Student: The target is a GIY-YIG nuclease family protein from Alphaproteobacteria, and the sequence may be one domain of it: MSIAMKSGWFAIVLGNFDPHMPGIYEWRIPGVGVYIGKAGTLSKRIRAYPNNVRRMLLDLPWHGNPHKQYRLIHRALKWAYAQGILVEVVILENCESGDRAERERYWINKRAHEAAKGGPPLLNSGYWDNSKSFDDEKS
The starting minibinder, 86 residues long, is: SPMLDFLQFLLRELRRALRRAERRAGSADDRFYSDIRALLDDEEIFLDDLRAAGLGADSPEFREFADEIEEAREQVEERERRRRRR

Co-folded model of the target and the binder:
């Protein structure tokens, strides 16, 4: 398992947020879409994505769990890497660790609403949202 | 268009996964079809979202990609039914 990944294919945008804390992040893939995720430690979770792209290029299963499947976001990142497209991951907020799921749902719903109105498509798809969670959002 | 290029990439990934599953058709391992079903689920939802947003909805290229994904879904489900009867 030895592929040298080219450097600089993604940039982390911290804003005024602390990457060593829990929070919500957004991958932005130009021309394709956005993906919302949550983390107990933002910097650690974000770095798992480049490692997954490396593993996909080597035809290796998801790190440490052969029962997990690579999802649309991982394929979008692999595509962007292969195309030489610079990708950004933006920290959207820090939040209490116990609030992560609620804050993630807020951002997912917000971006899904924006996508339905011509904004970037949402790459959060699959089994996480099998309950029709595109309900109306408060402002 | 980056979006059309990405959709084409997704189809190539799906075709590659199907070829791997076919090479192992003589084995008892059904998990390759579970992997492909997850991929198809993701792609179908994504394409539905793109249609709802009006992005590429009328293009022949988009329709062709959607048709290929539907055909792949049918192929996977038929093979899974046959393997489970053994």
């Amino acid at each position: 398992m030895s592929i040298a990944m080219k450097s600089g294919w993604f940039a982390i945008v911290l804003g005024n947020f602390d990457p060593h804390m829990p929070g919500i992040y957004e991958w932005r893939i130009p021309g394709v879409g956005v993906y919302i995720g949550k983390a107990g430690t933002l910097s650690k979770r974000i770095r798992a994505y480049p490692n997954n792209v490396r593993r996909m290029l080597l035809d290796l299963p998801w790190h440490g769990n052969p029962h997990k499947q690579y999802r649309l976001i991982h394929r979008a990142l692999k595509w962007a890497y292969a195309q030489g497209i610079l990708v950004e991951v933006v920290i959207l907020e820090n939040c209490e660790s116990g609030d992560r799921a609620e804050r993630e749902r807020y951002w997912i719903n917000k971006r899904a609403h924006e996508a339905a109105k011509g904004g970037p498509p949402l790459l959060n798809s699959g089994y996480w949202d099998n309950s029709k969670s595109f309900d109306d959002e408060k402002s | 268009s980056p979006m059309l290029d990405f959709l084409q990439f997704l189809l190539r990934e799906l075709r590659r996964a199907l070829r791997r599953a076919e090479r192992r058709a003589g084995s008892a391992d059904d998990r390759f079809y579970s992997d492909i079903r997850a991929l198809l689920d993701d792609e179908e939802i994504f394409l539905d979202d793109l249609r709802a947003a009006g992005l590429g909805a009328d293009s022949p290229e988009f329709r062709e990609f959607a048709d290929e994904i539907e055909e792949a879904r049918e192929q996977v489900e038929e093979r899974e039914r046959r393997r489970r009867r053994r």
Both the interfaces and the binding effects discussed here are computed, the effects being predicted by scoring modelled complexes, and nothing has been measured. The first mutant carries R16L. Arg16 is on the binder's helix 1, close to the target's Lys78, so two positive charges sit near each other. What does Leu do there?

Tutor: It matches the starting design in silico, so the start remains the working design. Leu16 makes no steady contact with the target, although the binder's Asp49, far along the chain, now packs against the target's Trp128. The change removes a like-charge clash but puts nothing in its place, which probably explains why so little changes.

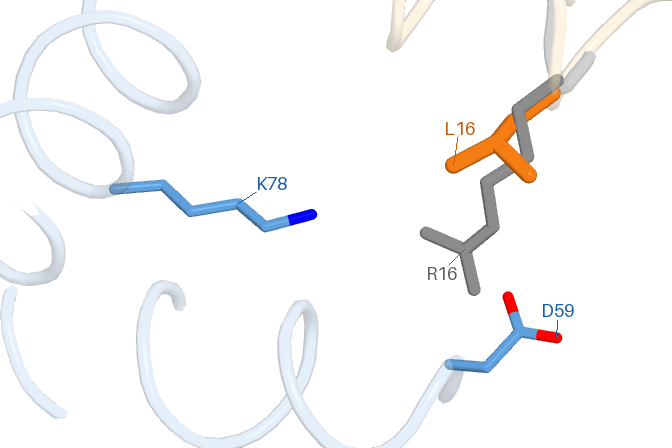
R16L in close-up, with the old side chain gray, the new one orange, and the target's Asp59 and Lys78 blue. Dashes in these pictures mark polar contacts in a single prediction; the text follows the consensus of the predictions, so the two can differ.

Student: Next is D42E, on helix 2. Asp42 forms a salt bridge with the target's Arg71, hydrogen-bonds to the backbone of Leu72 and packs against Leu72. Does the longer acid keep all that?

Tutor: Most of it, and the mutant outperforms the starting design in silico. D42E is carried forward. Glu42 packs against the target's Arg71 and Leu72 and still hydrogen-bonds to the Leu72 backbone, though the model no longer shows the salt bridge. Elsewhere, the binder's Arg24 and Phe32 now reach the target's Pro66 and His67. Glu has the same charge as Asp and one more carbon, so it can plausibly cover more of this surface while keeping an acid beside Arg71.

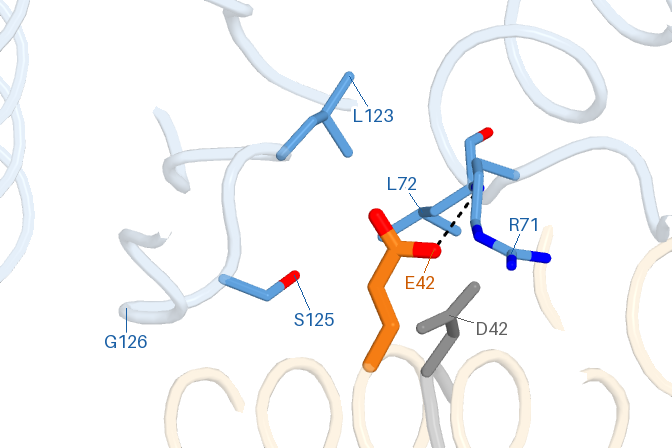
D42E in close-up, with the target's Arg71, Leu72, Leu123, Ser125 and Gly126.

Student: Now A53L, near the end of helix 2. Ala53 has no steady contact with the target. Is there something for a larger side chain to touch?

Tutor: There is, yet the mutant only draws level with the working design in silico, and the change is not kept. Leu53 packs against the target's Ala115, Pro121 and Trp128. Those are reasonable partners for a greasy side chain, but the contacts do not explain why they bring no predicted gain.

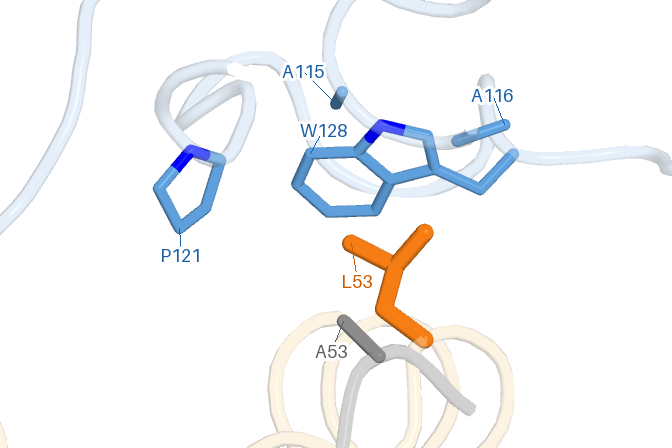
A53L in close-up, with the target's Ala115, Ala116, Pro121 and Trp128.

Student: The next mutant has three changes: D5Y and A17Y on helix 1, and L55E in the loop after helix 2. In the working design all three residues make only marginal contacts: Asp5 with the target's Trp79, Ala17 with Gln69 and Arg75, and Leu55 with Pro121.

Tutor: Together they underperform in silico, and the working design stands. Tyr17 does gain a hydrogen bond to the target's Gln69 and packs on it, but Tyr5 still only grazes Trp79 and Glu55 has no steady contact. The binder's Glu13 also loses its salt bridge with Arg75, while Glu42 gains one. One possible cost is the charged Glu55 replacing a greasy residue near Pro121, but the three changes cannot be separated here.

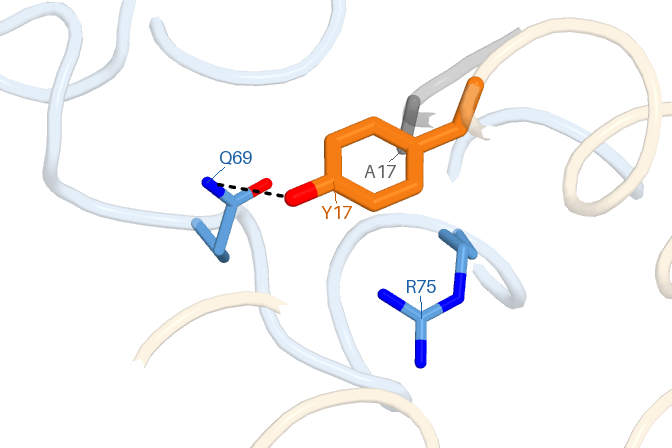
A17Y in close-up, with the target's Gln69 and Arg75.

Student: What about L55M alone? Leu55 just grazes the target's Pro121.

Tutor: It performs on a par with the working design in silico, so Leu55 stays. Met55 packs more fully against Pro121, while the binder's Arg24 lets go of Pro66. Swapping one greasy side chain for another of similar size is a mild change, which fits the flat result.

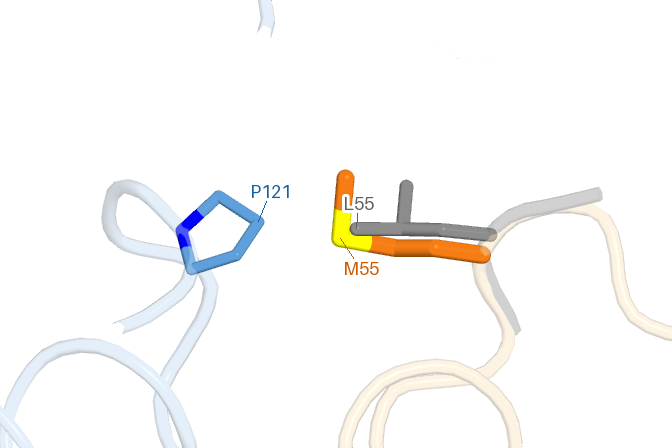
L55M in close-up, with the target's Pro121.

Student: Another triple: D29E in the loop before helix 2, with E43S and D49G on helix 2. Asp29 lightly touches the target's His67, Glu43 touches Arg75, and Asp49 touches Ser125.

Tutor: This mutant underperforms the working design in silico, and none of its changes is kept. All three positions lose their steady contact with the target. The binder's Phe46 picks up Pro121, but Leu39 lets go of Gln69. Gly tends to loosen a helix, so D49G is a plausible contributor, though nothing here isolates it.

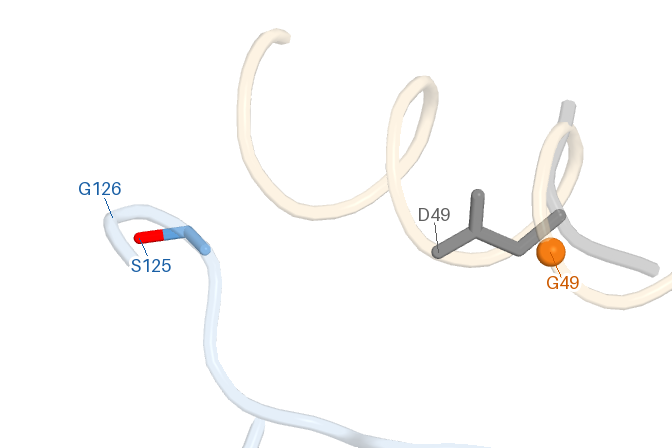
D49G in close-up, with the target's Ser125 and Gly126.

Student: Then F6A, a single change on helix 1. Phe6 packs against four target residues: Val32, Leu72, Ala76 and Trp79.

Tutor: In silico it falls far behind the working design, which stays as it was. The model does not settle on a reliable placement for this mutant, so its new contacts cannot be read. Because this is the only change, the loss belongs to it. Ala is far too small to fill the space of an aromatic ring among those greasy neighbours, which is the likely reason.

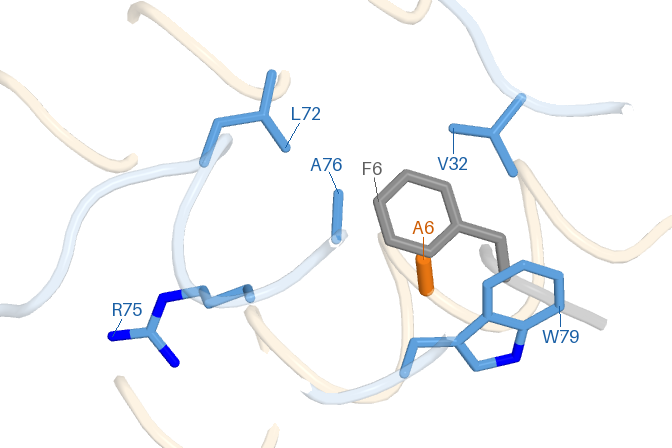
F6A laid onto the earlier design's pose, with the target's Val32, Leu72, Arg75, Ala76 and Trp79.

Student: D29Q takes the loop residue Asp29, with its light touch on the target's His67, and removes the charge. Does that matter?

Tutor: Hardly: the two designs are level in silico, and Asp29 is retained. Gln29 has no steady contact with the target, and Arg24 again loses Pro66. A contact that was marginal to begin with probably had little to give up.

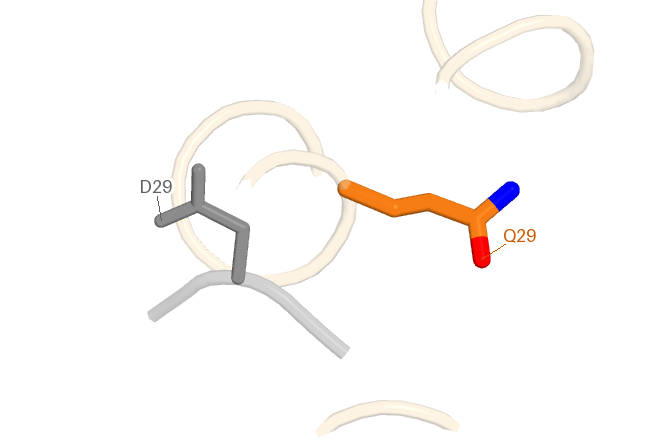
D29Q, with the old binder laid onto the new pose and no target residue close enough to be drawn.

Student: The next mutant combines F9M and A17P on helix 1 with R31F at the start of helix 2. Phe9 packs on the target's Arg75, Lys78 and Trp79, Ala17 grazes Gln69 and Arg75, and Arg31 packs on His67.

Tutor: The mutant underperforms by a wide margin in silico, and the working design is unchanged. Met9 keeps only Trp79, Pro17 touches nothing steadily, and Phe31 still packs on His67. Nearby, the binder's Leu10 loses Arg75 and Glu13 loses its salt bridge with Lys78. Pro usually disrupts a helix, so A17P may share the blame with the loss of the ring at position 9, but the mutant does not tell them apart.

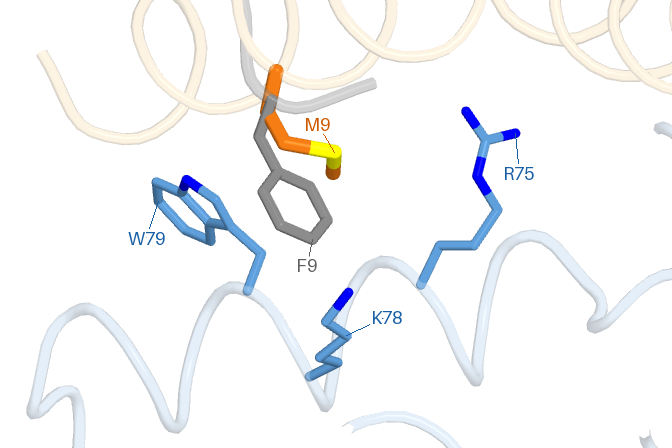
F9M in close-up, with the target's Arg75, Lys78 and Trp79.

Student: L39G changes just one residue, in the middle of helix 2. Leu39 packs on the target's Gln69 and Arg75.

Tutor: That single change leaves the mutant far short of the working design in silico, so Leu39 stays. Gly39 only skims Arg75, and the binder's Glu13 and Asp35 lose contacts with Arg75 and Lys68. Gly has no side chain to pack with and loosens helices, so either effect, or both, could account for the drop.

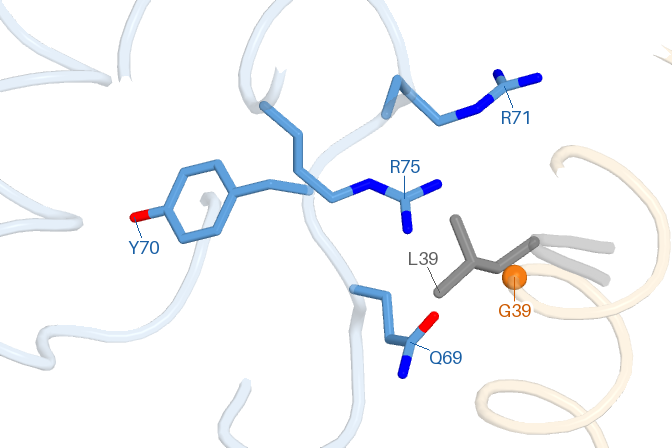
L39G in close-up, with the target's Gln69, Tyr70, Arg71 and Arg75.

Student: Now P2I at the start of helix 1, L50M on helix 2 and L55I in the loop, all together. Pro2 packs on the target's Gly31, Leu50 packs on Pro121, and Leu55 grazes Pro121.

Tutor: For such mild swaps the result is striking: the mutant greatly underperforms in silico, and the working design holds. Ile2 still packs on Gly31 and Met50 on Pro121, and only the faint touch at position 55 disappears. The contacts do not explain a drop of that size, and the three changes were not tried separately.

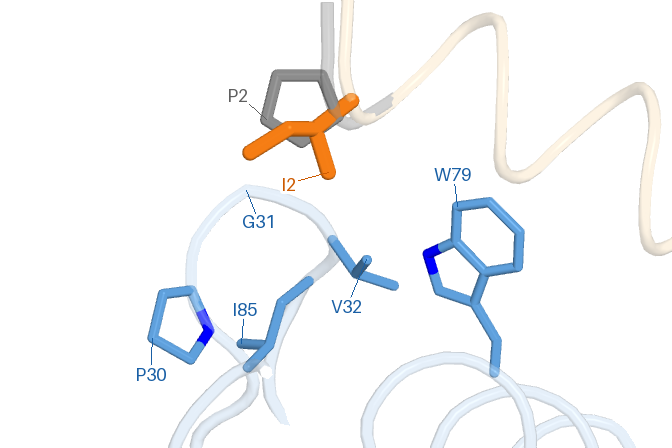
P2I in close-up, with the target's Pro30, Gly31, Val32, Trp79 and Ile85.

Student: R16A, F32Y and D67R come next, on helices 1, 2 and 3. Arg16 sits near the target's Lys78, Phe32 packs on His67, and Asp67 touches nothing on the target.

Tutor: The trio neither outperforms nor underperforms the working design in silico, and it is not adopted. Tyr32 packs on both Pro66 and His67, while Ala16 and Arg67 make no steady contact. Tyr keeps the aromatic ring, which probably lets it replace Phe at this spot.

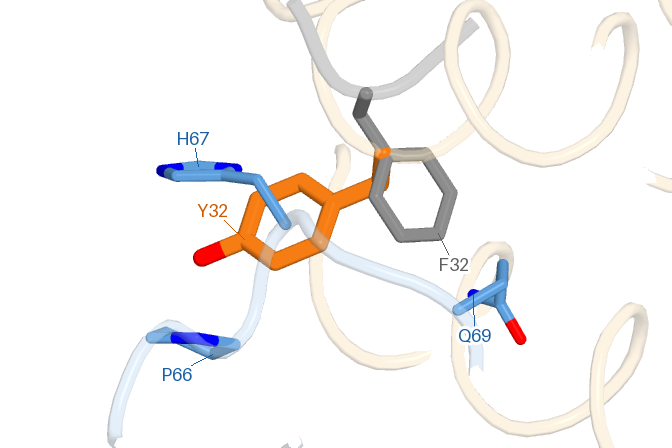
F32Y in close-up, with the target's Pro66, His67 and Gln69.

Student: D5L, on helix 1, swaps an acid that packs on the target's Trp79 for a greasy side chain. Is that an obvious gain?

Tutor: Not by prediction. It equals the working design in silico, and Asp5 stays. Leu5 packs on the same Trp79. A greasy residue suits an aromatic partner, but here it reaches nothing that Asp5 did not, which may be why the change is neutral.

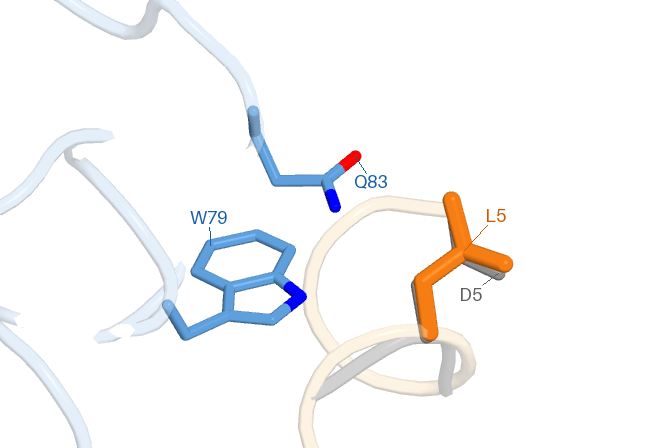
D5L in close-up, with the target's Trp79 and Gln83.

Student: The next mutant puts F9P, L10Q and A17I on helix 1. Phe9 packs on the target's Arg75, Lys78 and Trp79, Leu10 on Leu72 and Arg75, and Ala17 lightly touches Gln69 and Arg75.

Tutor: It underperforms heavily in silico, and the working design carries on. The whole binder shifts on the target. Pro9 has no steady contact, Gln10 keeps Arg75 but loses Leu72, and Ile17 barely meets Gln69. A Pro within the helix, together with the loss of the ring, is a likely cause, though the other two changes may add to it.

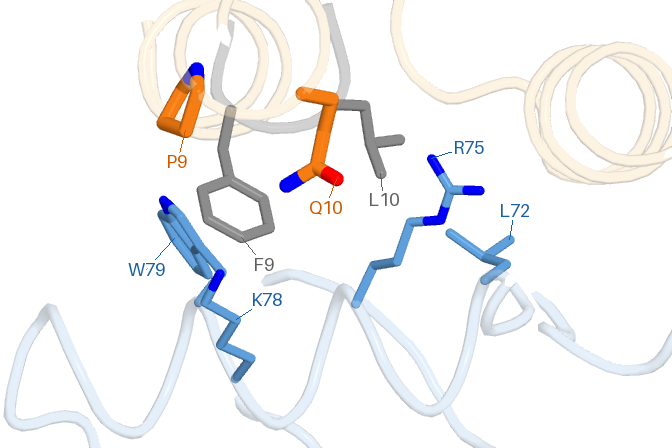
F9P and L10Q in close-up, with the target's Leu72, Arg75, Lys78 and Trp79.

Student: D5I, F32Y and F46N are tried together. Asp5 packs on the target's Trp79, Phe32 on His67, and Phe46, on helix 2, on Leu72 and Leu123.

Tutor: The mutant trails the working design by a large margin in silico, and nothing is carried over. The model gives no trustworthy placement, so there are no new contacts to interpret. F32Y was harmless in an earlier combination and Leu was tolerated at position 5, so suspicion falls on F46N, which puts a small polar side chain among greasy target residues. That remains an inference.

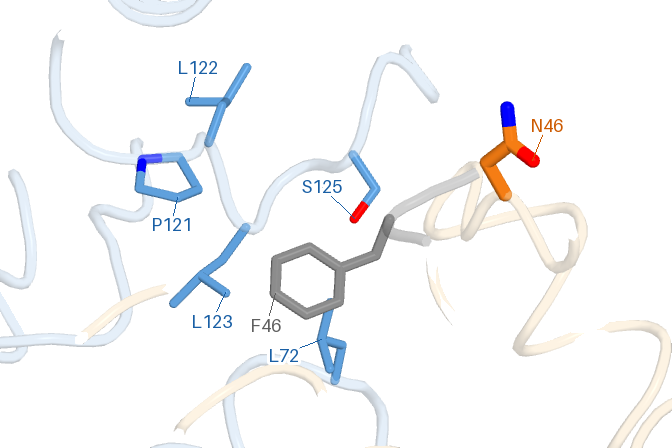
F46N laid onto the earlier design's pose, with the target's Leu72, Pro121, Leu122, Leu123 and Ser125.

Student: F32Y appears again, now with D35E and D49Q, all on helix 2. Phe32 packs on the target's His67. Asp35 has a salt bridge with Arg71, a hydrogen bond to the Gln69 backbone, and packing on Lys68 and Gln69. Asp49 only grazes Ser125.

Tutor: This mutant outperforms the working design in silico, and all three changes are carried forward. Tyr32 packs on Pro66 and His67. Glu35 gives up the Arg71 and Gln69 contacts and packs on His67 and Lys68 instead. Gln49 gains the most, packing on Pro121, Leu122 and Trp128 and hydrogen-bonding to the Leu122 backbone. An uncharged polar side chain can both pack and hydrogen-bond, so Gln49 may well help, but no mutant isolates it.

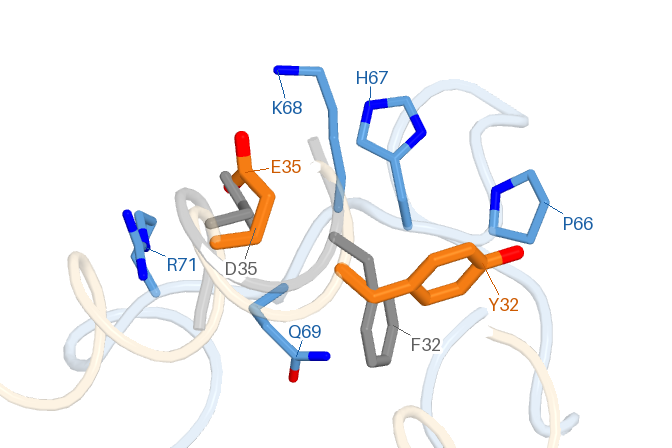
D35E and F32Y in close-up, with the target's Pro66, His67, Lys68, Gln69 and Arg71.

Student: From this new working design, R31E reverses a charge at the start of helix 2. Arg31 packs on the target's His67.

Tutor: The two come out even in silico, so Arg31 remains. Glu31 still packs on His67 and adds a hydrogen bond to it, and the binder's Asp29 gains one as well. His67 can evidently be modelled beside either charge, and the extra hydrogen bonds bring no predicted advantage.

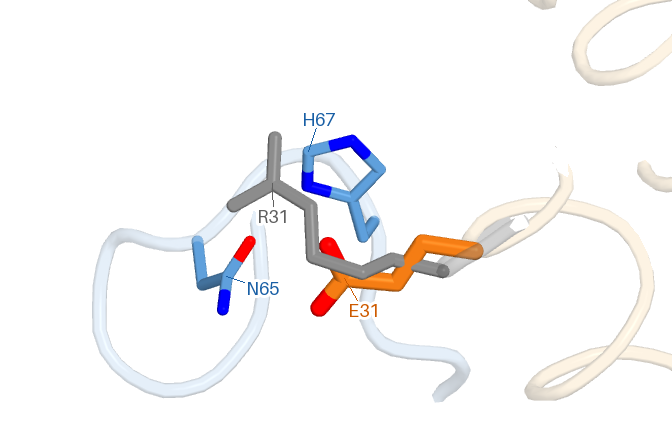
R31E in close-up, with the target's Asn65 and His67.

Student: And A17E, on helix 1, where Ala17 barely meets the target's Gln69 and Arg75?

Tutor: No separation in silico here either, and Ala17 is kept. Glu17 hydrogen-bonds to Gln69 and packs on it, but Tyr32 loses Pro66 and Gln49 loses Trp128. The local gain may simply be offset by those losses.

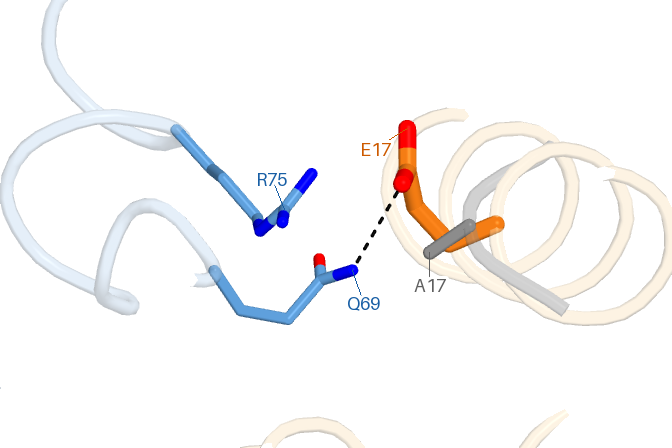
A17E in close-up, with the target's Gln69 and Arg75.

Student: Which design is the best overall, then?

Tutor: The one carrying D42E, F32Y, D35E and D49Q, which outperforms the start by a wide margin in silico. In its modelled interface, Glu42 also forms a salt bridge with the target's Arg71.
The best design's sequence: SPMLDFLQFLLRELRRALRRAERRAGSADDRYYSEIRALLDEEEIFLDQLRAAGLGADSPEFREFADEIEEAREQVEERERRRRRR

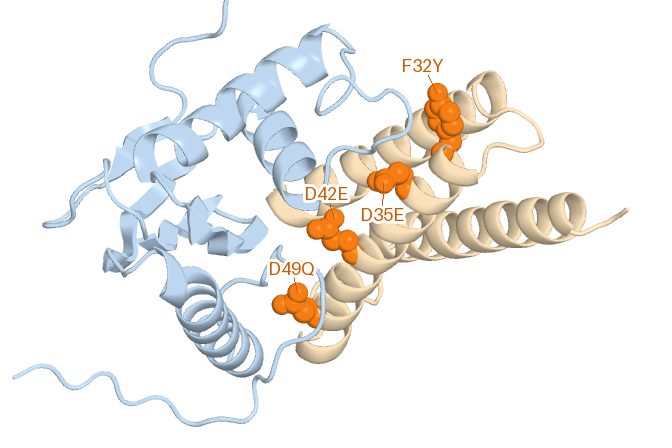
The whole final complex, with the target pale blue, the binder pale orange, and the side chains that differ from the start as orange spheres.

Student: What does this target want from a binder?

Tutor: The predictions favor two helices that bury greasy side chains against it. On helix 1, position 6 needs a large aromatic to fill the pocket of Val32, Leu72, Ala76 and Trp79; Ala alone there is very costly. Position 9 also appears to want its Phe, since both mutants that replaced it fell far, though each carried other changes. On helix 2, Leu39 matters, as Gly alone shows, and Phe46 probably does too, though F46N was tested only in company.

Around that core, polar groups help when they match the target. An acid suits position 42, beside Arg71 and the Leu72 backbone, and Glu is predicted to beat Asp. Tyr32, Glu35 and Gln49 are favored as a set, with their separate shares unknown.

Other positions are forgiving: Leu at 16, 5 or 53, Met at 55, Gln at 29, Glu at 31 or 17 each left the prediction about level when tried alone. New contacts at such places did not guarantee a gain. What to avoid is shrinking the buried side chains and, more tentatively, placing a polar residue among them or Pro or Gly within the helices. Positions 2 and 50 call for caution, because even mild swaps there, made together with one at 55, came with a large unexplained loss.